Q: Which surface of the MobA/VirD2-like nuclease domain-containing protein from Enterocloster clostridioformis does this 71-residue minibinder cover?

Target: MLISKAGKGRYCKKTDMDSVVRYIVRQRSNETRKEDLIAWGALGAPEWRDAEGITEAFGLVQQLHTRRGKFGRYIDHEIYEFSLFTALDVQQKGQDMNALARTMAAIYYNEGYQVAYAVHKGDGCLKGPYIHFAVNTVNYNTGAKRHDYKREIEIKGKKMDRIVELKLREKFRPKW

Starting binder: VSRDDDDDFEAEIARQIEENDAKLFRLYQKAARKGGSRALEIVRRFAEQNPGLRRFSKEDRELLRFFERRR

Modelled complex:
């Protein structure tokens, strides 16, 4: 299931974008949960070991597409949560979480948005893993502002559910 | 047995990412040609992490060499 952290007036400062990216890749100045990070990366930005590089790449796209009026949201934060049994199965099968998260992130990238992704381990069999997405709100092709309507989040979550099913089917496929 | 449709799926995702990388790289190059050390650094790092982008035009390769000498 995909959940959006978007809300009225959220992430309307460039520093909010920096904070979201640093949070998901576990590079906050007061970071206490580095061991929680299983995998992370980005599409359309250098995934150098530095959240600043990601933020700078997103900001460059924002600067290059001139906009009138208030900028609005700088970043969207969306989280994919596995179902309980799927989370257990993923943990037991040694799934390549980086490849899985990157495949899901490609959904945003194909829509024209740069995206950072991070896989958090969570607290155990009932609480995780989670896949975090920090998504630029400016389309790099068109300059258009991203909309995060509830129905679009739901449709995207179903696409991600299908990706998980395909990857788990691959792992369970009988060898003839 | 790894089925062809599983291989096709992974190949299609990789192809889509590569296509979008190329589009975005052109945008970054345009920004770098207007100046700014930040844009130059982004172009360099992006190219290093995306080897498929090594198939730059002659002009693009000359631009990268010019900026590397300034570093």
């Amino acid at each position: 299931m995909l959940i959006s952290k978007a809300g009225k007036g959220r992430y309307c400062k460039k520093t909010d974008m920096d904070s979201v990216v640093r949070y998901i890749v576990r590079q906050r100045s007061n970071e206490t949960r580095k061991e929680d990070l299983i995998a992370w990366g980005a599409l359309g930005a250098p995934e150098w070991r530095d959240a600043e590089g990601i933020t700078e790449a997103f900001g460059l796209v924002q600067q290059l597409h001139t906009r009138r009026g208030k900028f609005g949201r700088y970043i969207d934060h969306e989280i994919y949560e596995f179902s309980l049994f799927t989370a257990l199965d993923v943990q037991q099968k040694g799934q390549d979480m980086n490849a899985l998260a990157r495949t899901m992130a490609a959904i945003y990238y194909n829509e024209g948005y740069q995206v950072a992704y991070a896989v958090h381990k969570g607290d155990g069999c009932l609480k995780g893993p989670y896949i975090h997405f920090a998504v630029n709100t400016v389309n790099y092709n068109t300059g258009a502002k991203r909309h995060d309507y509830k129905r679009e989040i739901e449709i995207k979550g179903k696409k991600m559910d299908r990706i998980v099913e395909l990857k788990l089917r691959e792992k369970f496929r009988p060898k003839w | 047995v790894s089925r062809d449709d599983d291989d096709d799926f992974e190949a299609e995702i990789a192809r889509q990412i590569e296509e979008n990388d190329a589009k975005l790289f052109r945008l970054y190059q345009k920004a770098a040609r207007k100046g700014g050390s930040r844009a130059l650094e982004i172009v360099r790092r992006f190219a290093e992490q995306n080897p498929g982008l090594r198939r730059f035009s002659k002009e693009d390769r000359e631009l990268l060499r010019f900026f590397e000498r300034r570093r």

A: Mostly helices and loops. The binder's first helix runs from the target's K167 past T103, Y109 and Y140 to L60 and L64. Its second covers the target's G44 to W48 loop and E56. All structures and outcomes here are computed, with no affinity measurements behind them.

Q: In what direction, if any, would changing the binder's I to A at position 13 and D to E at position 21 move binding?

A: Sharply downward, by prediction. In the starting design, I13 rests on the target's T103 and D21 hydrogen-bonds to its Y109. Alanine offers less surface and glutamate reaches farther, but the variant has no reliable modelled placement to show which matters.

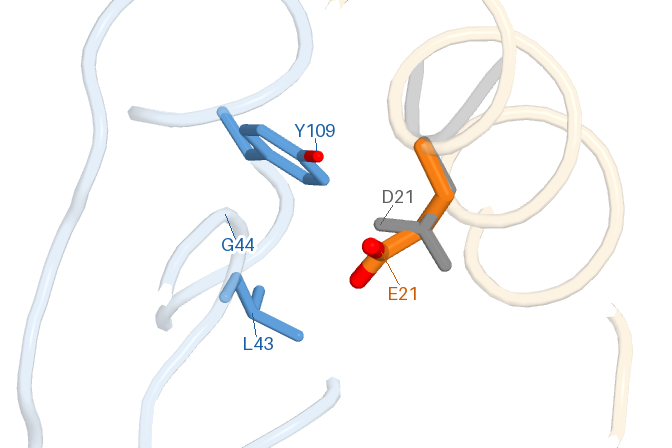
D to E at position 21 near the target's L43, G44 and Y109, with the old side chain gray, the new orange and target residues blue. Here and below, any dashes link polar atoms that lie close in one sampled model; only those that persist from model to model count as bonds in the text.

Q: How does predicted affinity change with D to F at position 6, L to F at 24 and A to V at 39?

A: It falls, so the starting design remains the current lead. F6 trades a salt bridge with the target's R169 for packing on L166 and K167. F24 reaches the target's V61 but leaves Y109, and V39 presses closer to its L60. The added bulk may fit poorly, though no substitution is isolated.

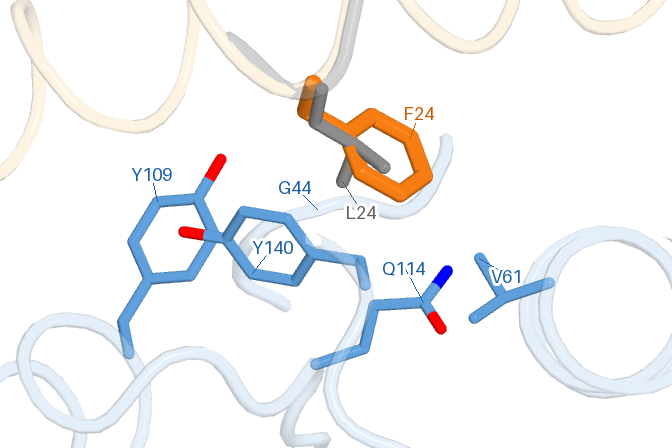
L to F at position 24, with the target's G44, V61, Y109, Q114 and Y140.

Q: Will I to V at position 13 and L to V at 24 let the binder engage the target more strongly?

A: Yes, more strongly in the prediction, and this variant becomes the current lead. V13 still meets the target's T103, while V24 keeps G44, Y109 and Y140 and lets go of Q114. The binder's V1 also picks up the target's R169. Shorter hydrophobic side chains may seat the first helix more comfortably, but the two share the credit.

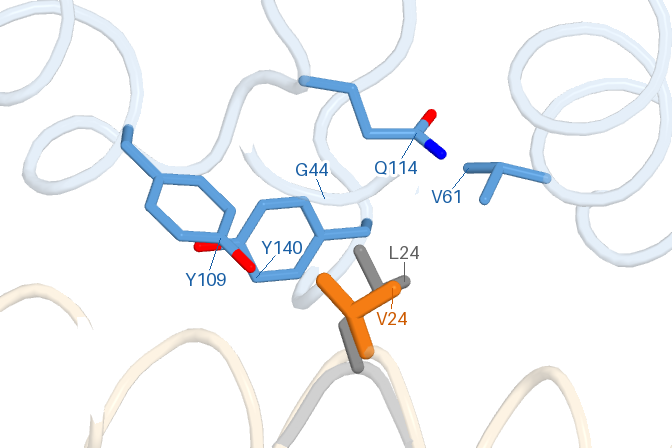
L to V at position 24, with the target's G44, V61, Y109, Q114 and Y140.

Q: Would D to R at position 6, Q to H at 16 and I to W at 17 count as affinity-maturing?

A: No, they severely erode predicted affinity. R6 removes a negative charge that now lies near the target's E170, but H16 loses the hydrogen bond to its N110. W17 keeps the target's L43 and exchanges A106 for R102 and Y109. The binder's F9 and V13 both leave the target's T103, suggesting that tryptophan props the helix away.

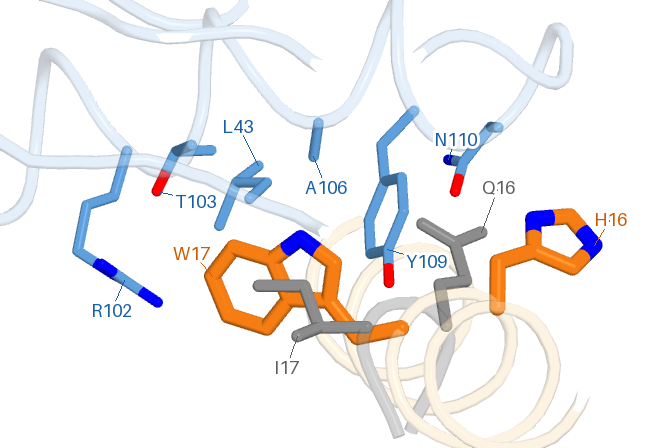
I to W at position 17 and Q to H at 16, with the target's L43, R102, A106, Y109 and N110.

Q: How should a variant with Y to H at position 28 and A to E at 39 rank against the current lead?

A: Below it in predicted binding. Y28 hydrogen-bonds to the target's Q114 and G44 backbone; H28 bonds to the A57 backbone instead, still touching L60. E39 brings a charge against that same target leucine. Polar groups may suit this hydrophobic patch poorly.

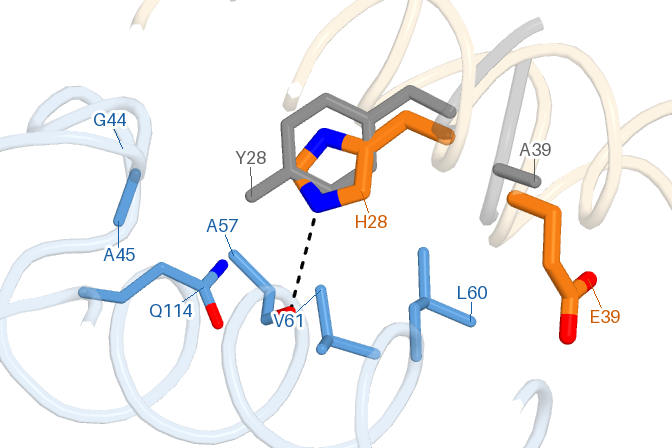
Y to H at position 28 and A to E at 39, with the target's G44, A57, L60 and Q114.

Q: Which way would D to N at position 21, Y to F at 28 and R to H at 45 move binding?

A: Upward, by prediction, making this the current lead. N21 preserves the hydrogen bonding to the target's Y109 without a charge. F28 gives up tyrosine's hydrogen bonds and packs against the target's G44, A57 and L60, so those bonds appear dispensable. H45 keeps the target's P46 and W48 and adds a hydrogen bond to W48. Any of the three could drive the gain.

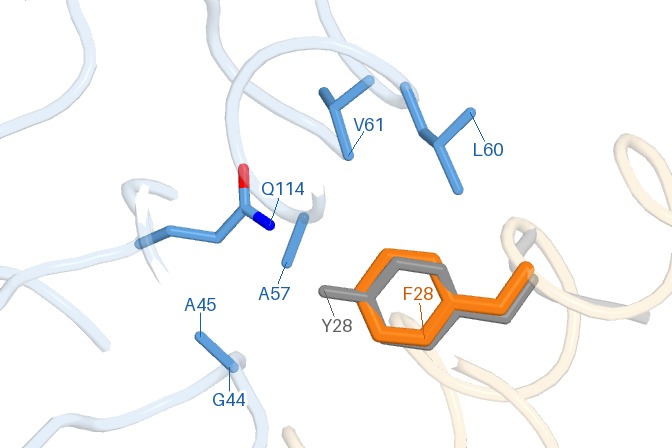
Y to F at position 28, with the target's G44, A57, L60 and Q114.

Q: What happens to predicted affinity with D to W at position 6, F to L at 9 and I to P at 42?

A: It falls. W6 spreads across the target's helices around T103 and L166, and L9 adds I163 to its T103 contact. But P42 retains only the target's E56 and L60, losing P46, W48 and A57. Salt bridges from the binder's E10 to K167 and R38 to E56 also disappear. Proline may distort the second helix, outweighing the new packing.

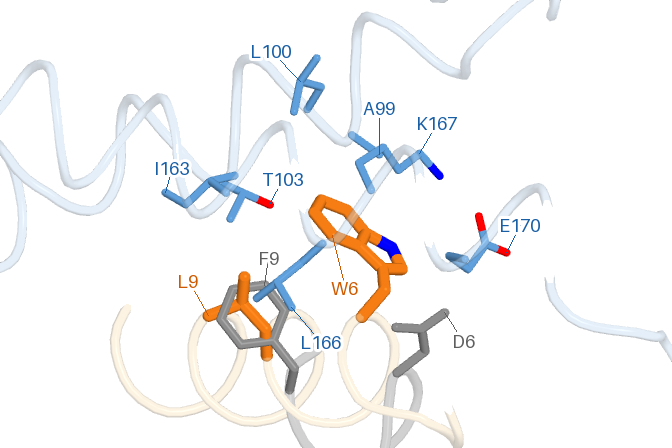
D to W at position 6 and F to L at 9, with the target's T103, I163, L166, K167 and E170.

Q: Will A to L at position 31 and I to H at 42 give a firmer hold?

A: No, the predicted hold is weaker. L31, although larger, keeps the target's L60 and loses L64. H42 touches the target's P46 and A57 but drops W48, E56 and L60, while the binder's H45 and Q49 lose packing on the target's loop. Isoleucine seems better shaped to span that loop and the neighbouring helix.

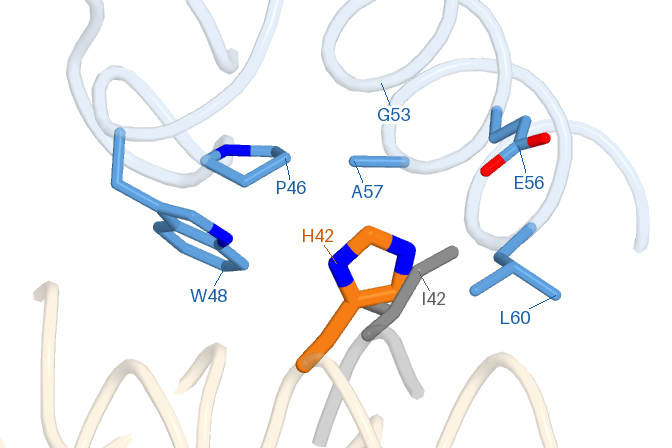
I to H at position 42, with the target's P46, W48, E56, A57 and L60.

Q: Would F to Y at position 9, F to I at 28 and E to R at 41 mature affinity?

A: No, predicted affinity drops steeply. Y9 keeps the target's T103 and adds I163, while position 41 goes from grazing its W48 to no lasting contact. I28 holds the target's L60 but loses G44 and A57, probably because it lacks the ring's reach. The binder's H45 also loses its hydrogen bond to W48.

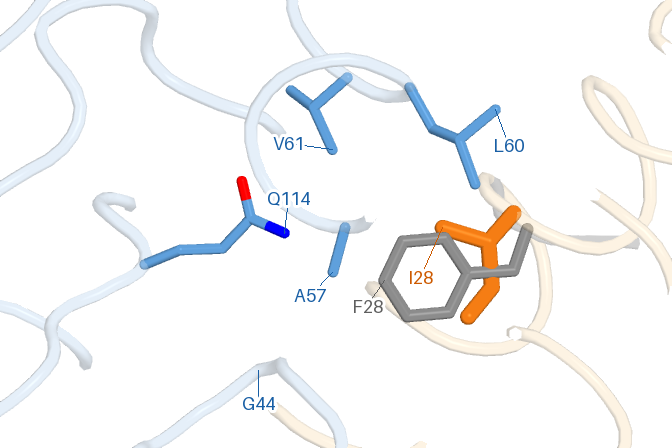
F to I at position 28, with the target's G44, A57 and L60.

Q: Where does a variant with K to R at position 23 and F to V at 28 rank?

A: Far below the current lead in predicted binding. K23 lies against the target's Y140, whereas R23 only brushes Y140 and N141. V28 loses the target's G44 and A57 and scarcely reaches L60. This again suggests that position 28 needs a ring, though neither variant changes it alone.

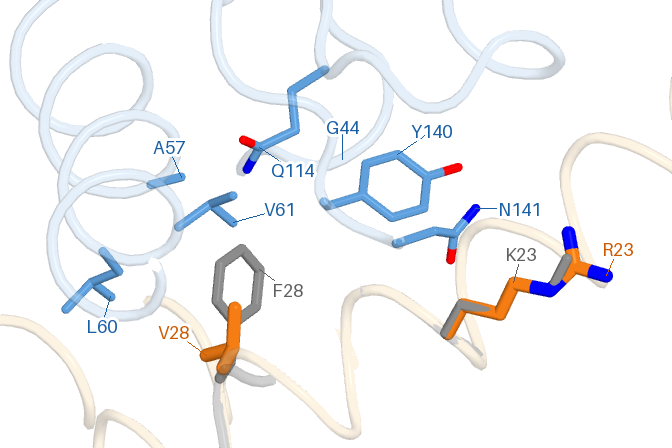
F to V at position 28 and K to R at 23, with the target's G44, A57, L60, Y140 and N141.

Q: In what direction would D to E at position 6, I to L at 17 and V to P at 24 move binding?

A: Far downward in the prediction, with no dependable bound arrangement. In the current lead, D6 is near the target's E170, I17 meets L43 and A106, and V24 sits against G44, Y109 and Y140. A mid-helix proline is a plausible cause, since it interrupts backbone hydrogen bonding, but contacts cannot confirm that.

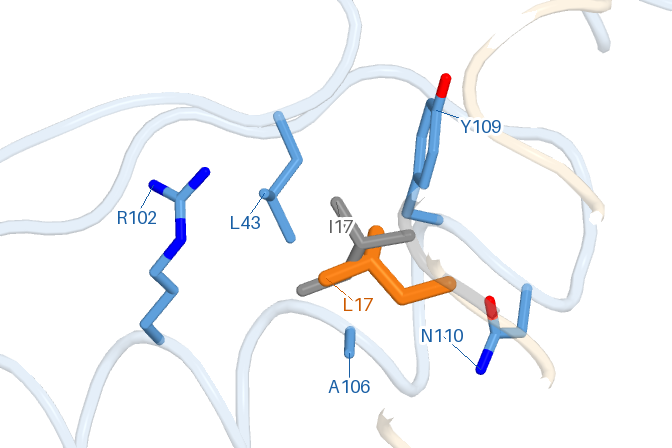
I to L at position 17, with the target's L43, R102, A106, Y109 and N110.

Q: Describe the change in predicted affinity from S to K at position 2 and D to G at 6.

A: It holds about steady, and the current lead stays. S2 only skims the target's R173, and K2 finds no stable partner. G6 removes the like charge beside the target's E170, barely meeting it or R173. This end of the binder seems to contribute little.

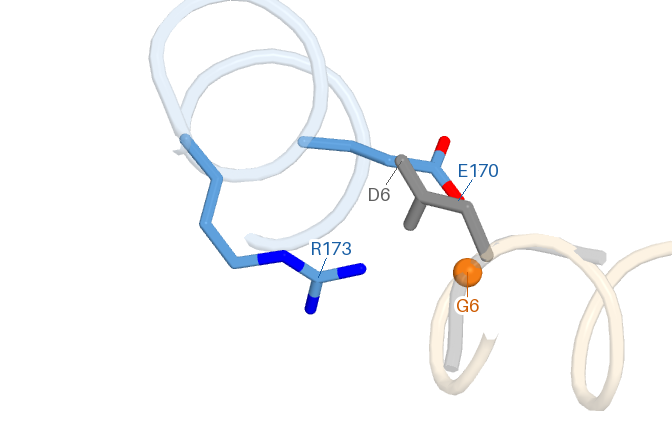
D to G at position 6, with the target's E170 and R173.

Q: Will F to L at position 9, N to W at 21 and R to W at 38 strengthen engagement?

A: No, it is predicted to be much weaker, and the binder cannot be placed with confidence. The residues replaced supply packing on the target's T103, hydrogen bonding to Y109 and a salt bridge to E56. Bulky tryptophans may not fit those polar roles, but the cause is unresolved.

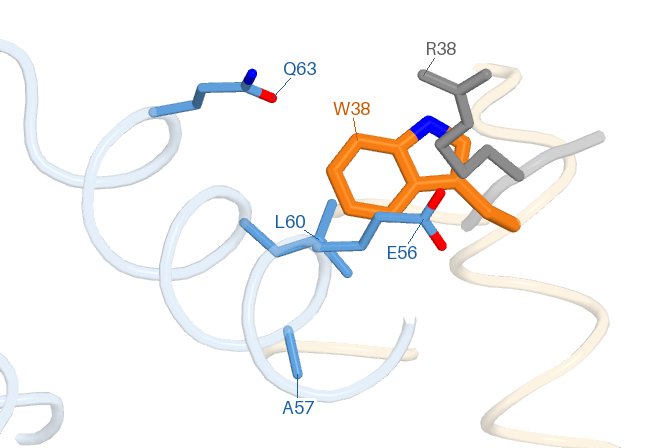
R to W at position 38, with the target's E56, A57, L60 and Q63.

Q: Would K to Q at position 34, R to T at 38 and I to H at 42 be affinity-maturing?

A: No, they erode predicted affinity. Position 34 hardly touches the target's L64 either way. T38 still meets the target's E56 but cannot form a salt bridge. H42 loses the target's W48 and E56, and the binder's H45 no longer hydrogen-bonds to W48. Histidine at 42 again seems to loosen the second helix's grip.

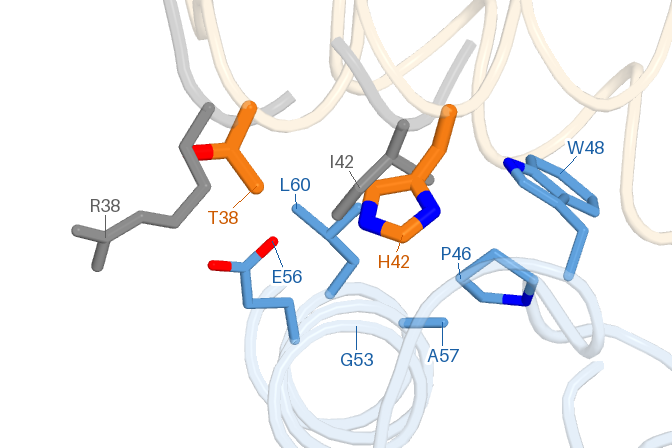
I to H at position 42 and R to T at 38, with the target's P46, W48, E56, A57 and L60.

Q: How does a variant with E to D at position 10 and L to V at 27 rank?

A: About level in predicted binding, so the current lead is kept. D10 maintains the salt bridge to the target's K167, and V27 still contacts its L64 and Y140. Both positions appear to tolerate shortening when their chemistry is preserved. Gains and losses along the second helix may cancel.

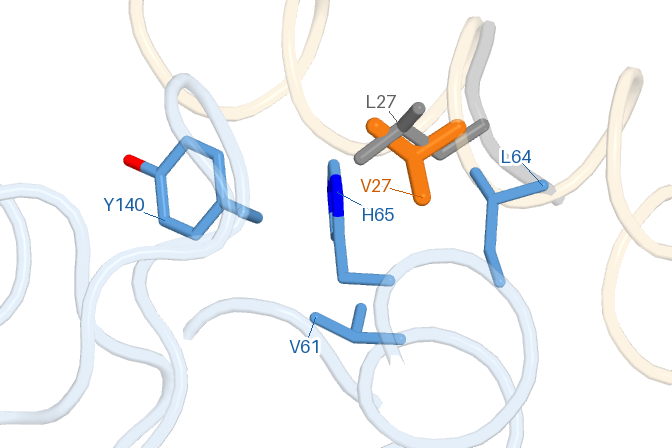
L to V at position 27, with the target's V61, L64, H65 and Y140.

Q: Which way would S to P at position 2, R to E at 3 and A to V at 39 move binding?

A: Downward, by prediction. P2 loses a glancing contact with the target's R173, position 3 has no consistent partner before or after, and V39 sits on the target's L60 as alanine does. The contacts do not explain the decline, though every variant enlarging position 39 fares worse.

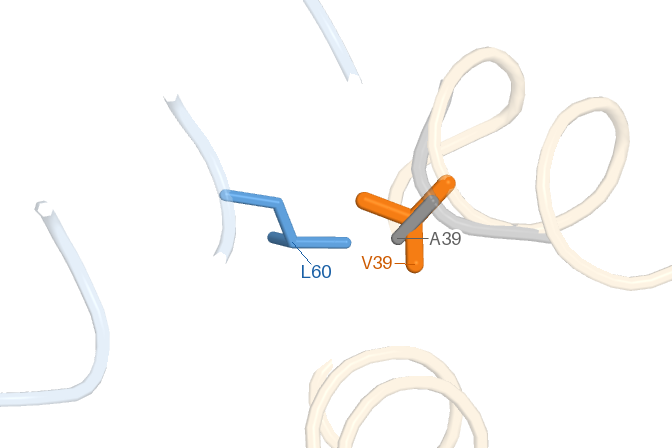
A to V at position 39, with the target's L60.

Q: Which design comes out best overall?

A: The one carrying I to V at position 13, D to N at 21, L to V at 24, Y to F at 28 and R to H at 45. Its predicted binding is far better than the starting design's, with a confidently modelled interface.

Its sequence: VSRDDDDDFEAEVARQIEENNAKVFRLFQKAARKGGSRALEIVRHFAEQNPGLRRFSKEDRELLRFFERRR

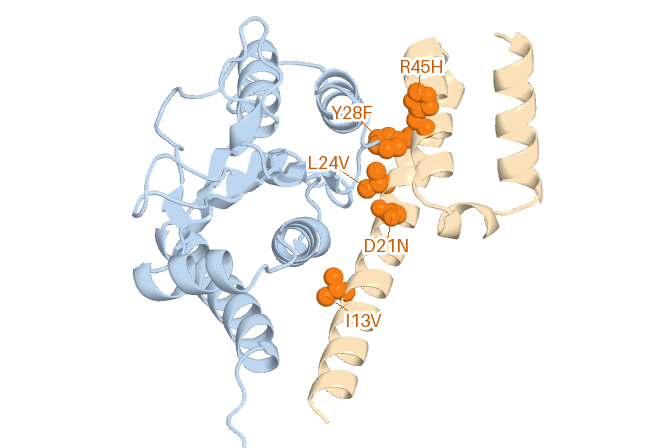
The whole final complex, with the target pale blue, the binder pale orange and side chains that differ from the start as orange spheres.

Q: What does this target want from a binder?

A: The predictions favor closely fitted hydrophobic side chains: valine at binder position 13 on the target's T103, isoleucine at 17 on L43 and A106, valine at 24 beside Y109 and Y140, phenylalanine at 28 against G44, A57 and L60, and isoleucine at 42 spanning P46 to L60. They also favor polar partners: the binder's Q16 and N20 for the target's N110, N21 for Y109, H45 for W48, R38 for E56, and an acid at 10 for K167.

They disfavor proline at binder positions 24 and 42, histidine at 28 and 42, aliphatic residues at 28, and extra bulk at 17, 21, 24, 31 and 39. Since every variant combines substitutions, each preference is an inference.